Side-chain swaps in a minibinder against a DUF2442 protein

The target is a DUF2442 domain-containing protein from Cyanophyceae, possibly a single domain of it, and the binder is a helical protein of 86 residues.

Target: MLQDIVAVEPKDDYTLHLVFEDGVSGDLQISKLIDFTGIFAPLRQPDFFGQVKVHPELGTVYWPNNADLDPDVLYAYLNTDEPKLETAETMS

Starting binder: MSEKELLFKKAVERIRELRRKYFPDGDPGYKNNSIVLANIILENPEKSVDEIFKIMKKAMGLEDEEEVYDDIYKKIIEEVKKDLSQ

Backbone model:
């Protein structure tokens, strides 16, 4: 089930606090989820990372260069107490 | 909403729908990029699926890598191009 992101707050250590439309919320350290290469390379700079916004019609988070992260993937990572996402279980 | 904005929204939503269809157990390696891919498709209507895919890989920093899911993303590009151009 697709869940849109309704709020985002950038934090230290390349971490985002996310709130989804169903009320689920939490912190994800983005630098551990993706490599900051290619279109994501500017995220290495904390000032650029902090310019993240929620797209009000699409429900995704995006940066000024239009790099975006799918809310489905982010929701799955936040829901680590929910079983059976391979990436969530492989994090030590 | 302008026609361009409506097409952009449709493209993003279709990309997400197709990703859920082809990766029902979660994102295998392309954890993002619905906005980027939608823009590339809409800005390059004359280019082939392979050309659009190459632009996408460059934009995502993956141009030097073959990924096991490359063929699925080419299929996603193909389906979105078809849906938006017809």
């Amino acid at each position: 089930m697709l869940q849109d992101i309704v709020a985002v707050e950038p934090k230290d250590d390349y971490t985002l606090h996310l709130v989804f439309e169903d009320g689920v919320s939490g912190d994800l350290q983005i630098s551990k989820l993706i490599d900051f290469t290619g279109i994501f390379a500017p995220l290495r700079q904390p000032d650029f990372f902090g310019q993240v916004k929620v797209h009000p019609e699409l429900g995704t988070v995006y940066w000024p260069n239009n790099a975006d992260l799918d809310p489905d993937v982010l929701y799955a990572y936040l829901n680590t107490d929910e079983p059976k996402l391979e990436t969530a279980e492989t994090m030590s | 909403m302008s026609e361009k904005e409506l097409l952009f929204k449709k493209a993003v939503e279709r990309i997400r729908e197709l990703r859920r269809k082809y990766f029902p157990d979660g994102d295998p390696g392309y954890k993002n990029n619905s906005i980027v891919l939608a823009n590339i498709i809409l800005e390059n209507p004359e280019k082939s699926v392979d050309e659009i895919f190459k632009i996408m890989k460059k934009a995502m920093g993956l141009e030097d890598e073959e990924e096991v899911y490359d063929d699925i993303y080419k299929k996603i590009i193909e389906e979105v191009k078809k849906d938006l151009s017809q």

The target site is mostly loop, mixing nonpolar residues (I34, I39, F40, L58, L69) with acidic ones (D68, D70, D72). The binder meets it with its first helix, the following loop and the start of its second helix. All structures and binding outcomes here come from a model, and none has been measured. Each trial modifies the baseline, the best design so far. Residues belong to the binder unless marked as the target's.

1. Swapping N to S at position 32 is predicted to leave binding about unchanged. In the loop, N32 only grazes target D68, L69 and D70, whereas serine rests against the last two. The closer fit brings no clear benefit, and the baseline stays.

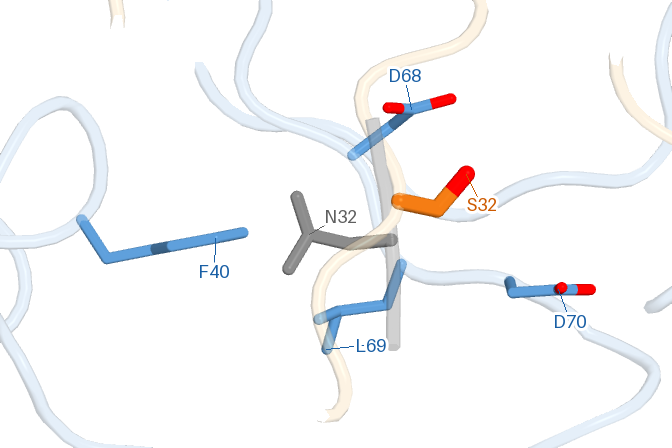
N to S at position 32 near target F40, D68, L69 and D70, with the old side chain gray, the new one orange and target residues blue. Throughout, dashed lines are the polar contacts of just the one model drawn; the text goes by what most predictions agree on, which may be fewer bonds.

2. With D to H at position 27, G to Q at position 29 and D to L at position 83, predicted binding moves upward. Loop residue H27 gives up aspartate's faint contact with target V73, Q29 brushes target I34 and D35, and position 83, in the fourth helix, stays off the interface. Removing two negative charges may suit this acidic site, but no swap is isolated. All three enter the baseline.

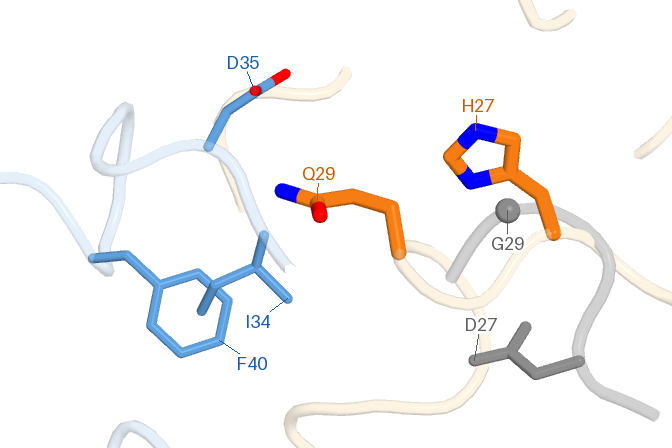
D to H at position 27 and G to Q at position 29 near target I34, D35 and F40, with the old binder laid onto the new pose.

3. If the binder acquires R to K at position 20, Q to G at position 29 and K to Y at position 31, the complex is expected to be less stable. In the first helix, R20 touches target L2 and forms a salt bridge with target D72; lysine instead hydrogen-bonds to the target M1 backbone. In the loop, G29 gains a backbone bond to target L33, but Y31 loses lysine's contact with target V73, and N33 loses bonds to target D68. These losses may explain the decline, and the swaps are discarded.

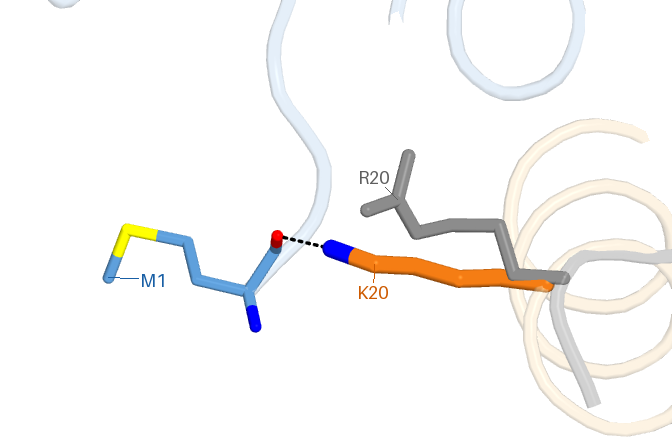
R to K at position 20 near target M1, with the old binder laid onto the new pose.

4. Swapping G to Y at position 61 is predicted to make little difference to binding. This loop glycine skims target T37, G38 and I39, while the ring settles on target G38. Elsewhere, a salt bridge forms between K9 and target E57 and another breaks between R19 and target D70, perhaps an even trade. The baseline stands.

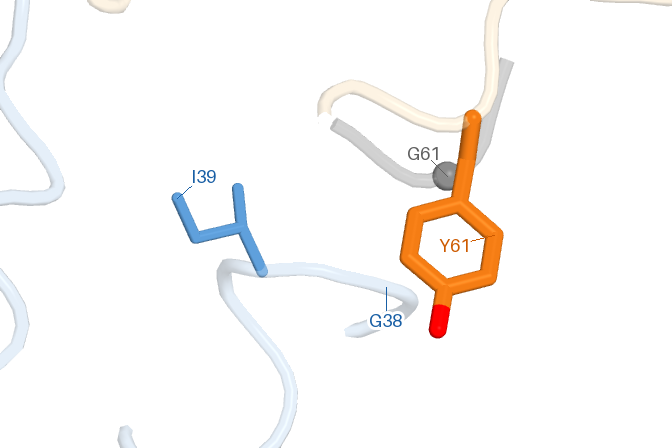
G to Y at position 61 beside target G38 and I39.

5. For A to M at position 59, predicted binding stays level. Both residues, in the third helix, hydrogen-bond to target I39 through the backbone, and the longer side chain finds no partner on the target. Alanine is retained.

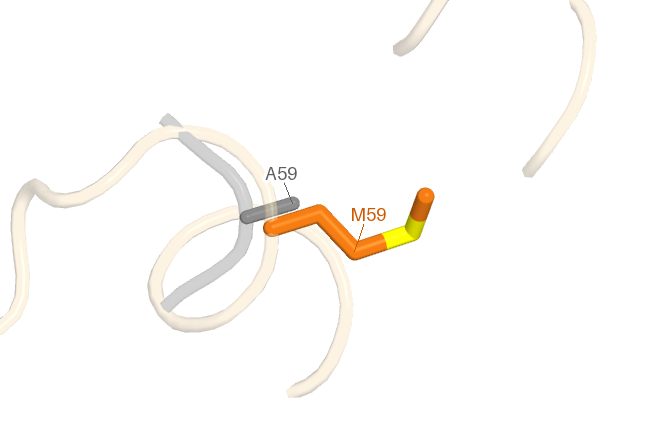
A to M at position 59, with no target residue near enough to draw.

6. Given K to S at position 31 and N to S at position 33, the modelled complex is less stable. S31 no longer reaches target V73. S33 still hydrogen-bonds to target D68, but lacks asparagine's contact with target F40 and the bonds made by its backbone. The shorter side chains probably anchor the loop less well, and neither is kept.

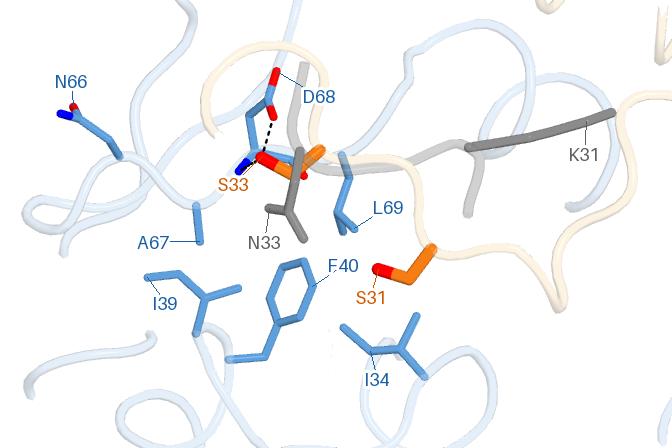
N to S at position 33 and K to S at position 31 near target I34, I39, F40 and D68.

7. Swapping N to A at position 32 is predicted to strengthen binding. Alanine keeps asparagine's contacts with target F40 and L69 while giving up a hydrogen bond to the target D70 backbone. A methyl group plausibly suits these nonpolar neighbours better than an amide or the hydroxyl tried on an earlier baseline in trial 1. A32 is carried forward.

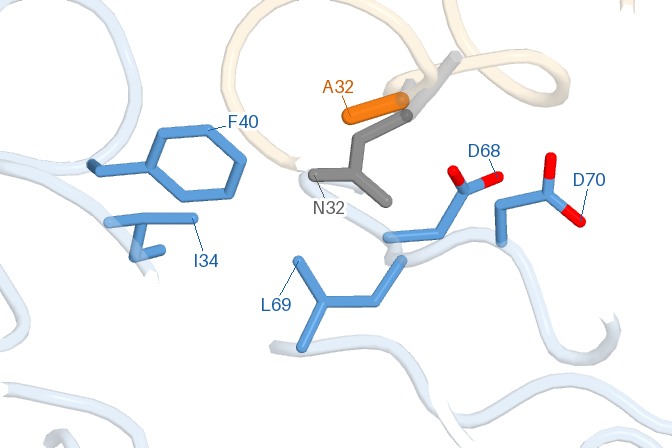
N to A at position 32 among target I34, F40, D68, L69 and D70.

8. With N to K at position 39, computed binding rises. Old and new residues, in the second helix, both make only glancing contact with target N66, so the contacts do not explain the gain. Added positive charge near an acidic surface is one possibility. K39 joins the baseline.

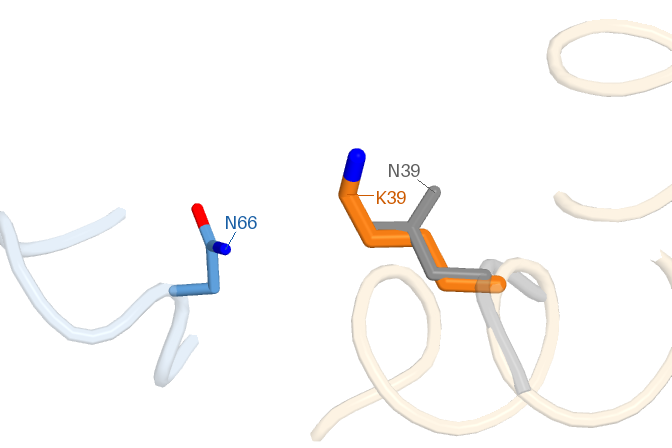
N to K at position 39 near target N66.

9. If the binder takes R to K at position 20, K to Y at position 31 and M to L at position 60, the complex is expected to be far less stable. K20 keeps target D72 but loses target L2. Y31 retains lysine's contacts with target D70 and V73, adding a backbone bond to the former. After the third helix's M60 becomes leucine, its backbone bond to target I39 gives way to packing. The contacts single out no cause, and the baseline stays.

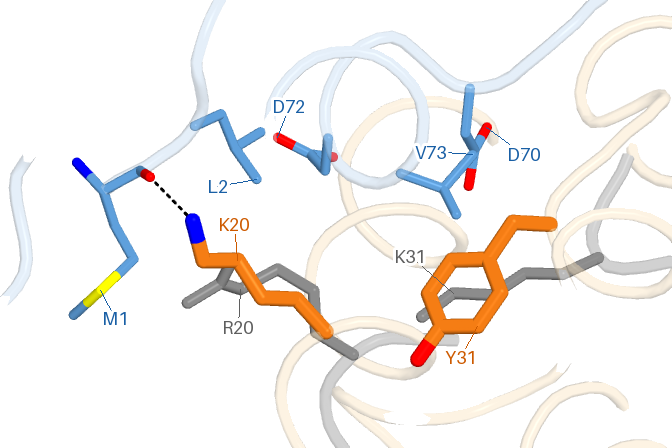
K to Y at position 31 and R to K at position 20 near target L2, D70, D72 and V73.

10. The combination of R to K at position 20, H to E at position 27 and M to L at position 60 is predicted to weaken binding greatly. K20 leaves target L2 and D72 for the target M1 backbone, and L60 again trades its bond for packing. E27 loses histidine's light touch on target L33 and restores a negative charge, which the acidic site may repel. None is adopted.

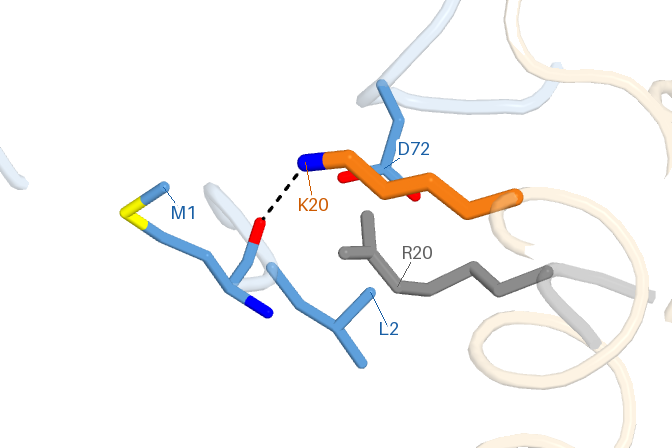
R to K at position 20 near target M1, L2 and D72.

11. With R to K at position 20 and M to L at position 60, predicted binding moves downward. K20 again turns to target M1, while L60 both packs against target I39 and keeps the backbone bond. The pair is dropped. Its decline is milder than in trials 9 and 10, suggesting that Y31 and E27 each add a penalty there.

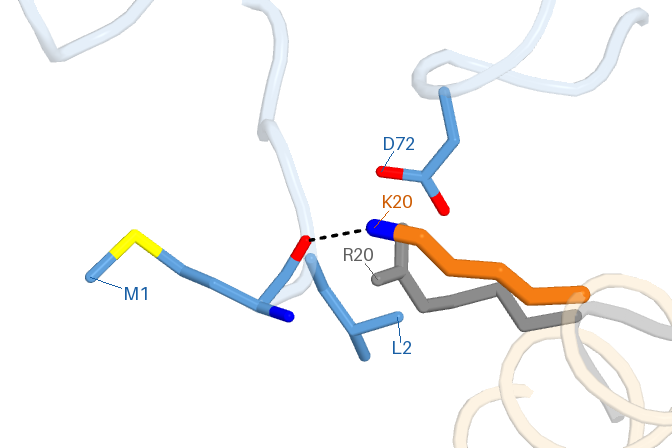
R to K at position 20, in the double swap, near target M1, L2 and D72.

12. Given K to Y at position 31 alone, the modelled complex is much less stable. Tyrosine preserves the contacts with target D70 and V73 and adds a backbone bond, so its contacts do not account for the drop. Loss of positive charge beside target D70 is a plausible cause, consistent with every trial that replaces this lysine. K31 stays.

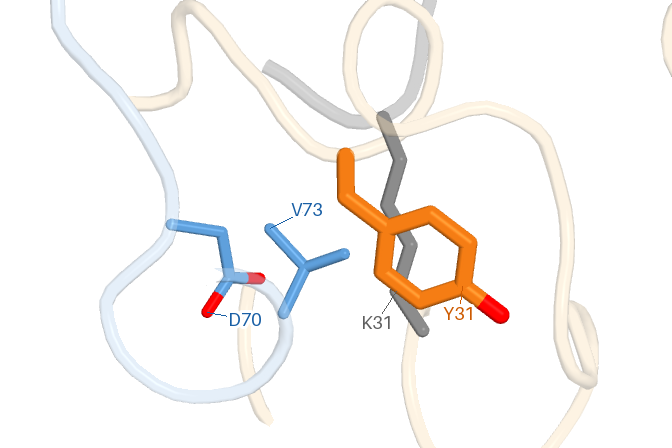
K to Y at position 31 beside target D70 and V73.

13. Swapping R to K at position 20 alone is predicted to weaken binding. Lysine again exchanges target L2 and D72 for the target M1 backbone, and K31 loses touch with target D70. In this setting, arginine seems better placed to engage the acidic patch. This swap could account for trial 11 without L60, and it is not kept.

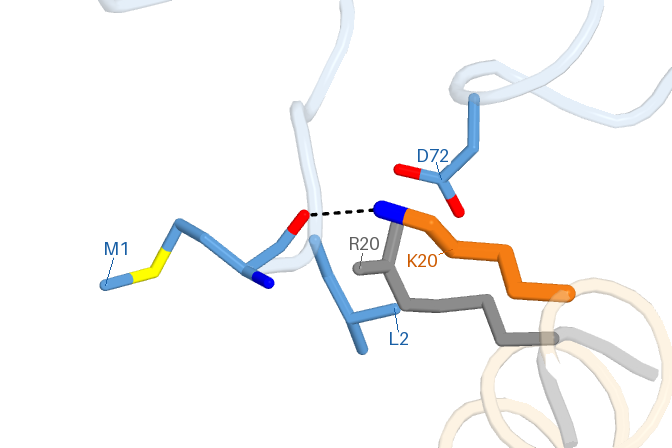
R to K at position 20, as a single swap, near target M1, L2 and D72.

14. With R to A at position 19 and R to K at position 20, predicted binding goes up. A19, in the first helix, surrenders arginine's salt bridge to target D70, but K20 now forms salt bridges with both target D70 and D72. Since K20 alone lowers predicted binding, the gain depends on A19, which may clear room for lysine between the acids. A19 is not tested alone. Both enter the baseline.

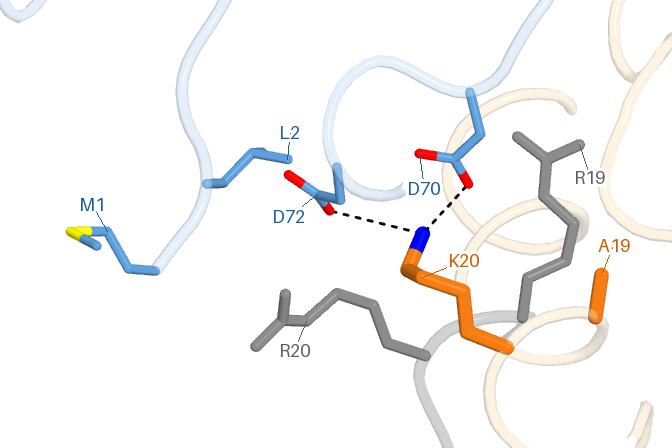
R to K at position 20 and R to A at position 19 near target M1, L2, D70 and D72.

15. If the binder acquires K to L at position 9 and R to W at position 16, the complex is expected to be far less stable. Both lie in the first helix. L9 adds target E57 to its contact with target L58. W16 spreads onto target M1 and T60 but loses arginine's hydrogen bond to the target L58 backbone. Broader packing apparently cannot replace that bond and two positive charges near acidic residues. The baseline stands.

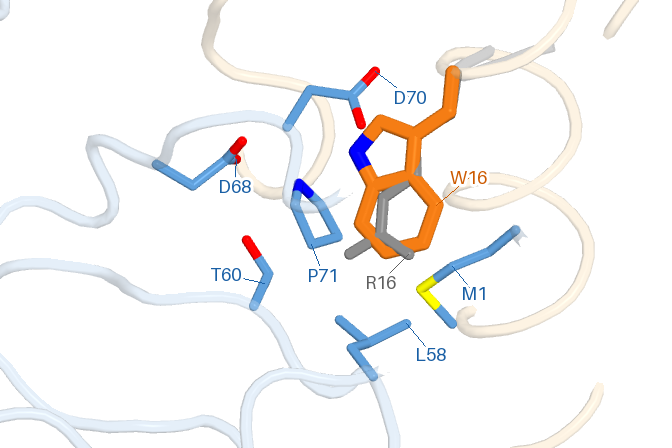
R to W at position 16 among target M1, L58, T60, D70 and P71.

16. Swapping N to Q at position 33 and V to S at position 36 is predicted to weaken binding sharply. The longer Q33 lies against target I39 and F40 but loses all of asparagine's hydrogen bonds to target D68. In the second helix, S36 only grazes target N66, where valine packs. The lost bonds are a likely cause, though neither swap is isolated. Both are discarded.

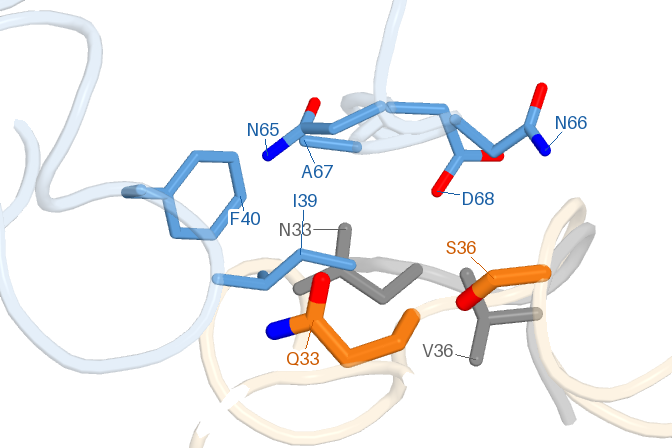
N to Q at position 33 and V to S at position 36 near target I39, F40, N66 and D68.

17. With F to L at position 8, M to L at position 60 and E to D at position 78, computed binding falls steeply. In the first helix, F8 rests on target L58, which the smaller leucine scarcely reaches. L60 adds packing on target I39, and position 78, in the fourth helix, remains off the interface. K20 also loses packing against both target acids. Poorer cover of target L58 may contribute, but the effects cannot be separated. None is kept.

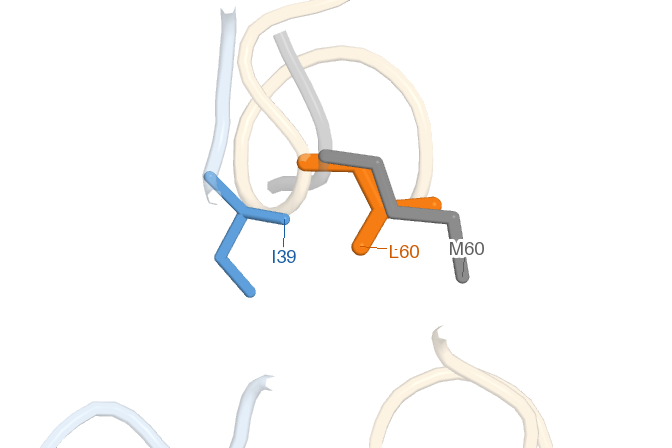
M to L at position 60 beside target I39.

The best design is that of trial 14, carrying A19, K20, H27, Q29, A32, K39 and L83. It is predicted to bind far better than the start, and its interface is modelled with confidence.

Final binder: MSEKELLFKKAVERIRELAKKYFPDGHPQYKANSIVLAKIILENPEKSVDEIFKIMKKAMGLEDEEEVYDDIYKKIIEEVKKLLSQ

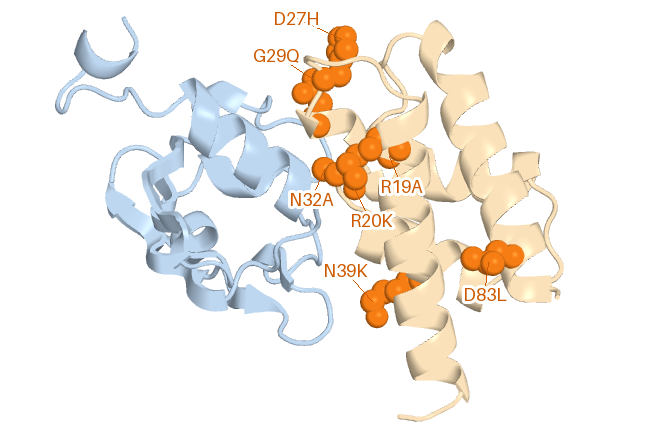
The whole final complex, with the target pale blue, the binder pale orange and side chains that differ from the start as orange spheres.

The predictions favor a binder that surrounds target L58 with F8, K9, V12 and I35, and hydrogen-bonds to its backbone through R16. Target D68 is held by bonds from N33 and the backbones of S34 and I35, while target F40 and L69 suit a small nonpolar residue at position 32. Positive charge is favored around target D70 and D72, with lysine at position 31 and, when position 19 is alanine, at position 20. The predictions argue against tyrosine at position 31 and against K20 beside R19. Less directly, since these come with other swaps, they disfavor an acid at position 27, tryptophan at position 16, smaller residues at positions 8 and 36, and replacing N33. Added bulk at position 59 or 61 brings no predicted gain.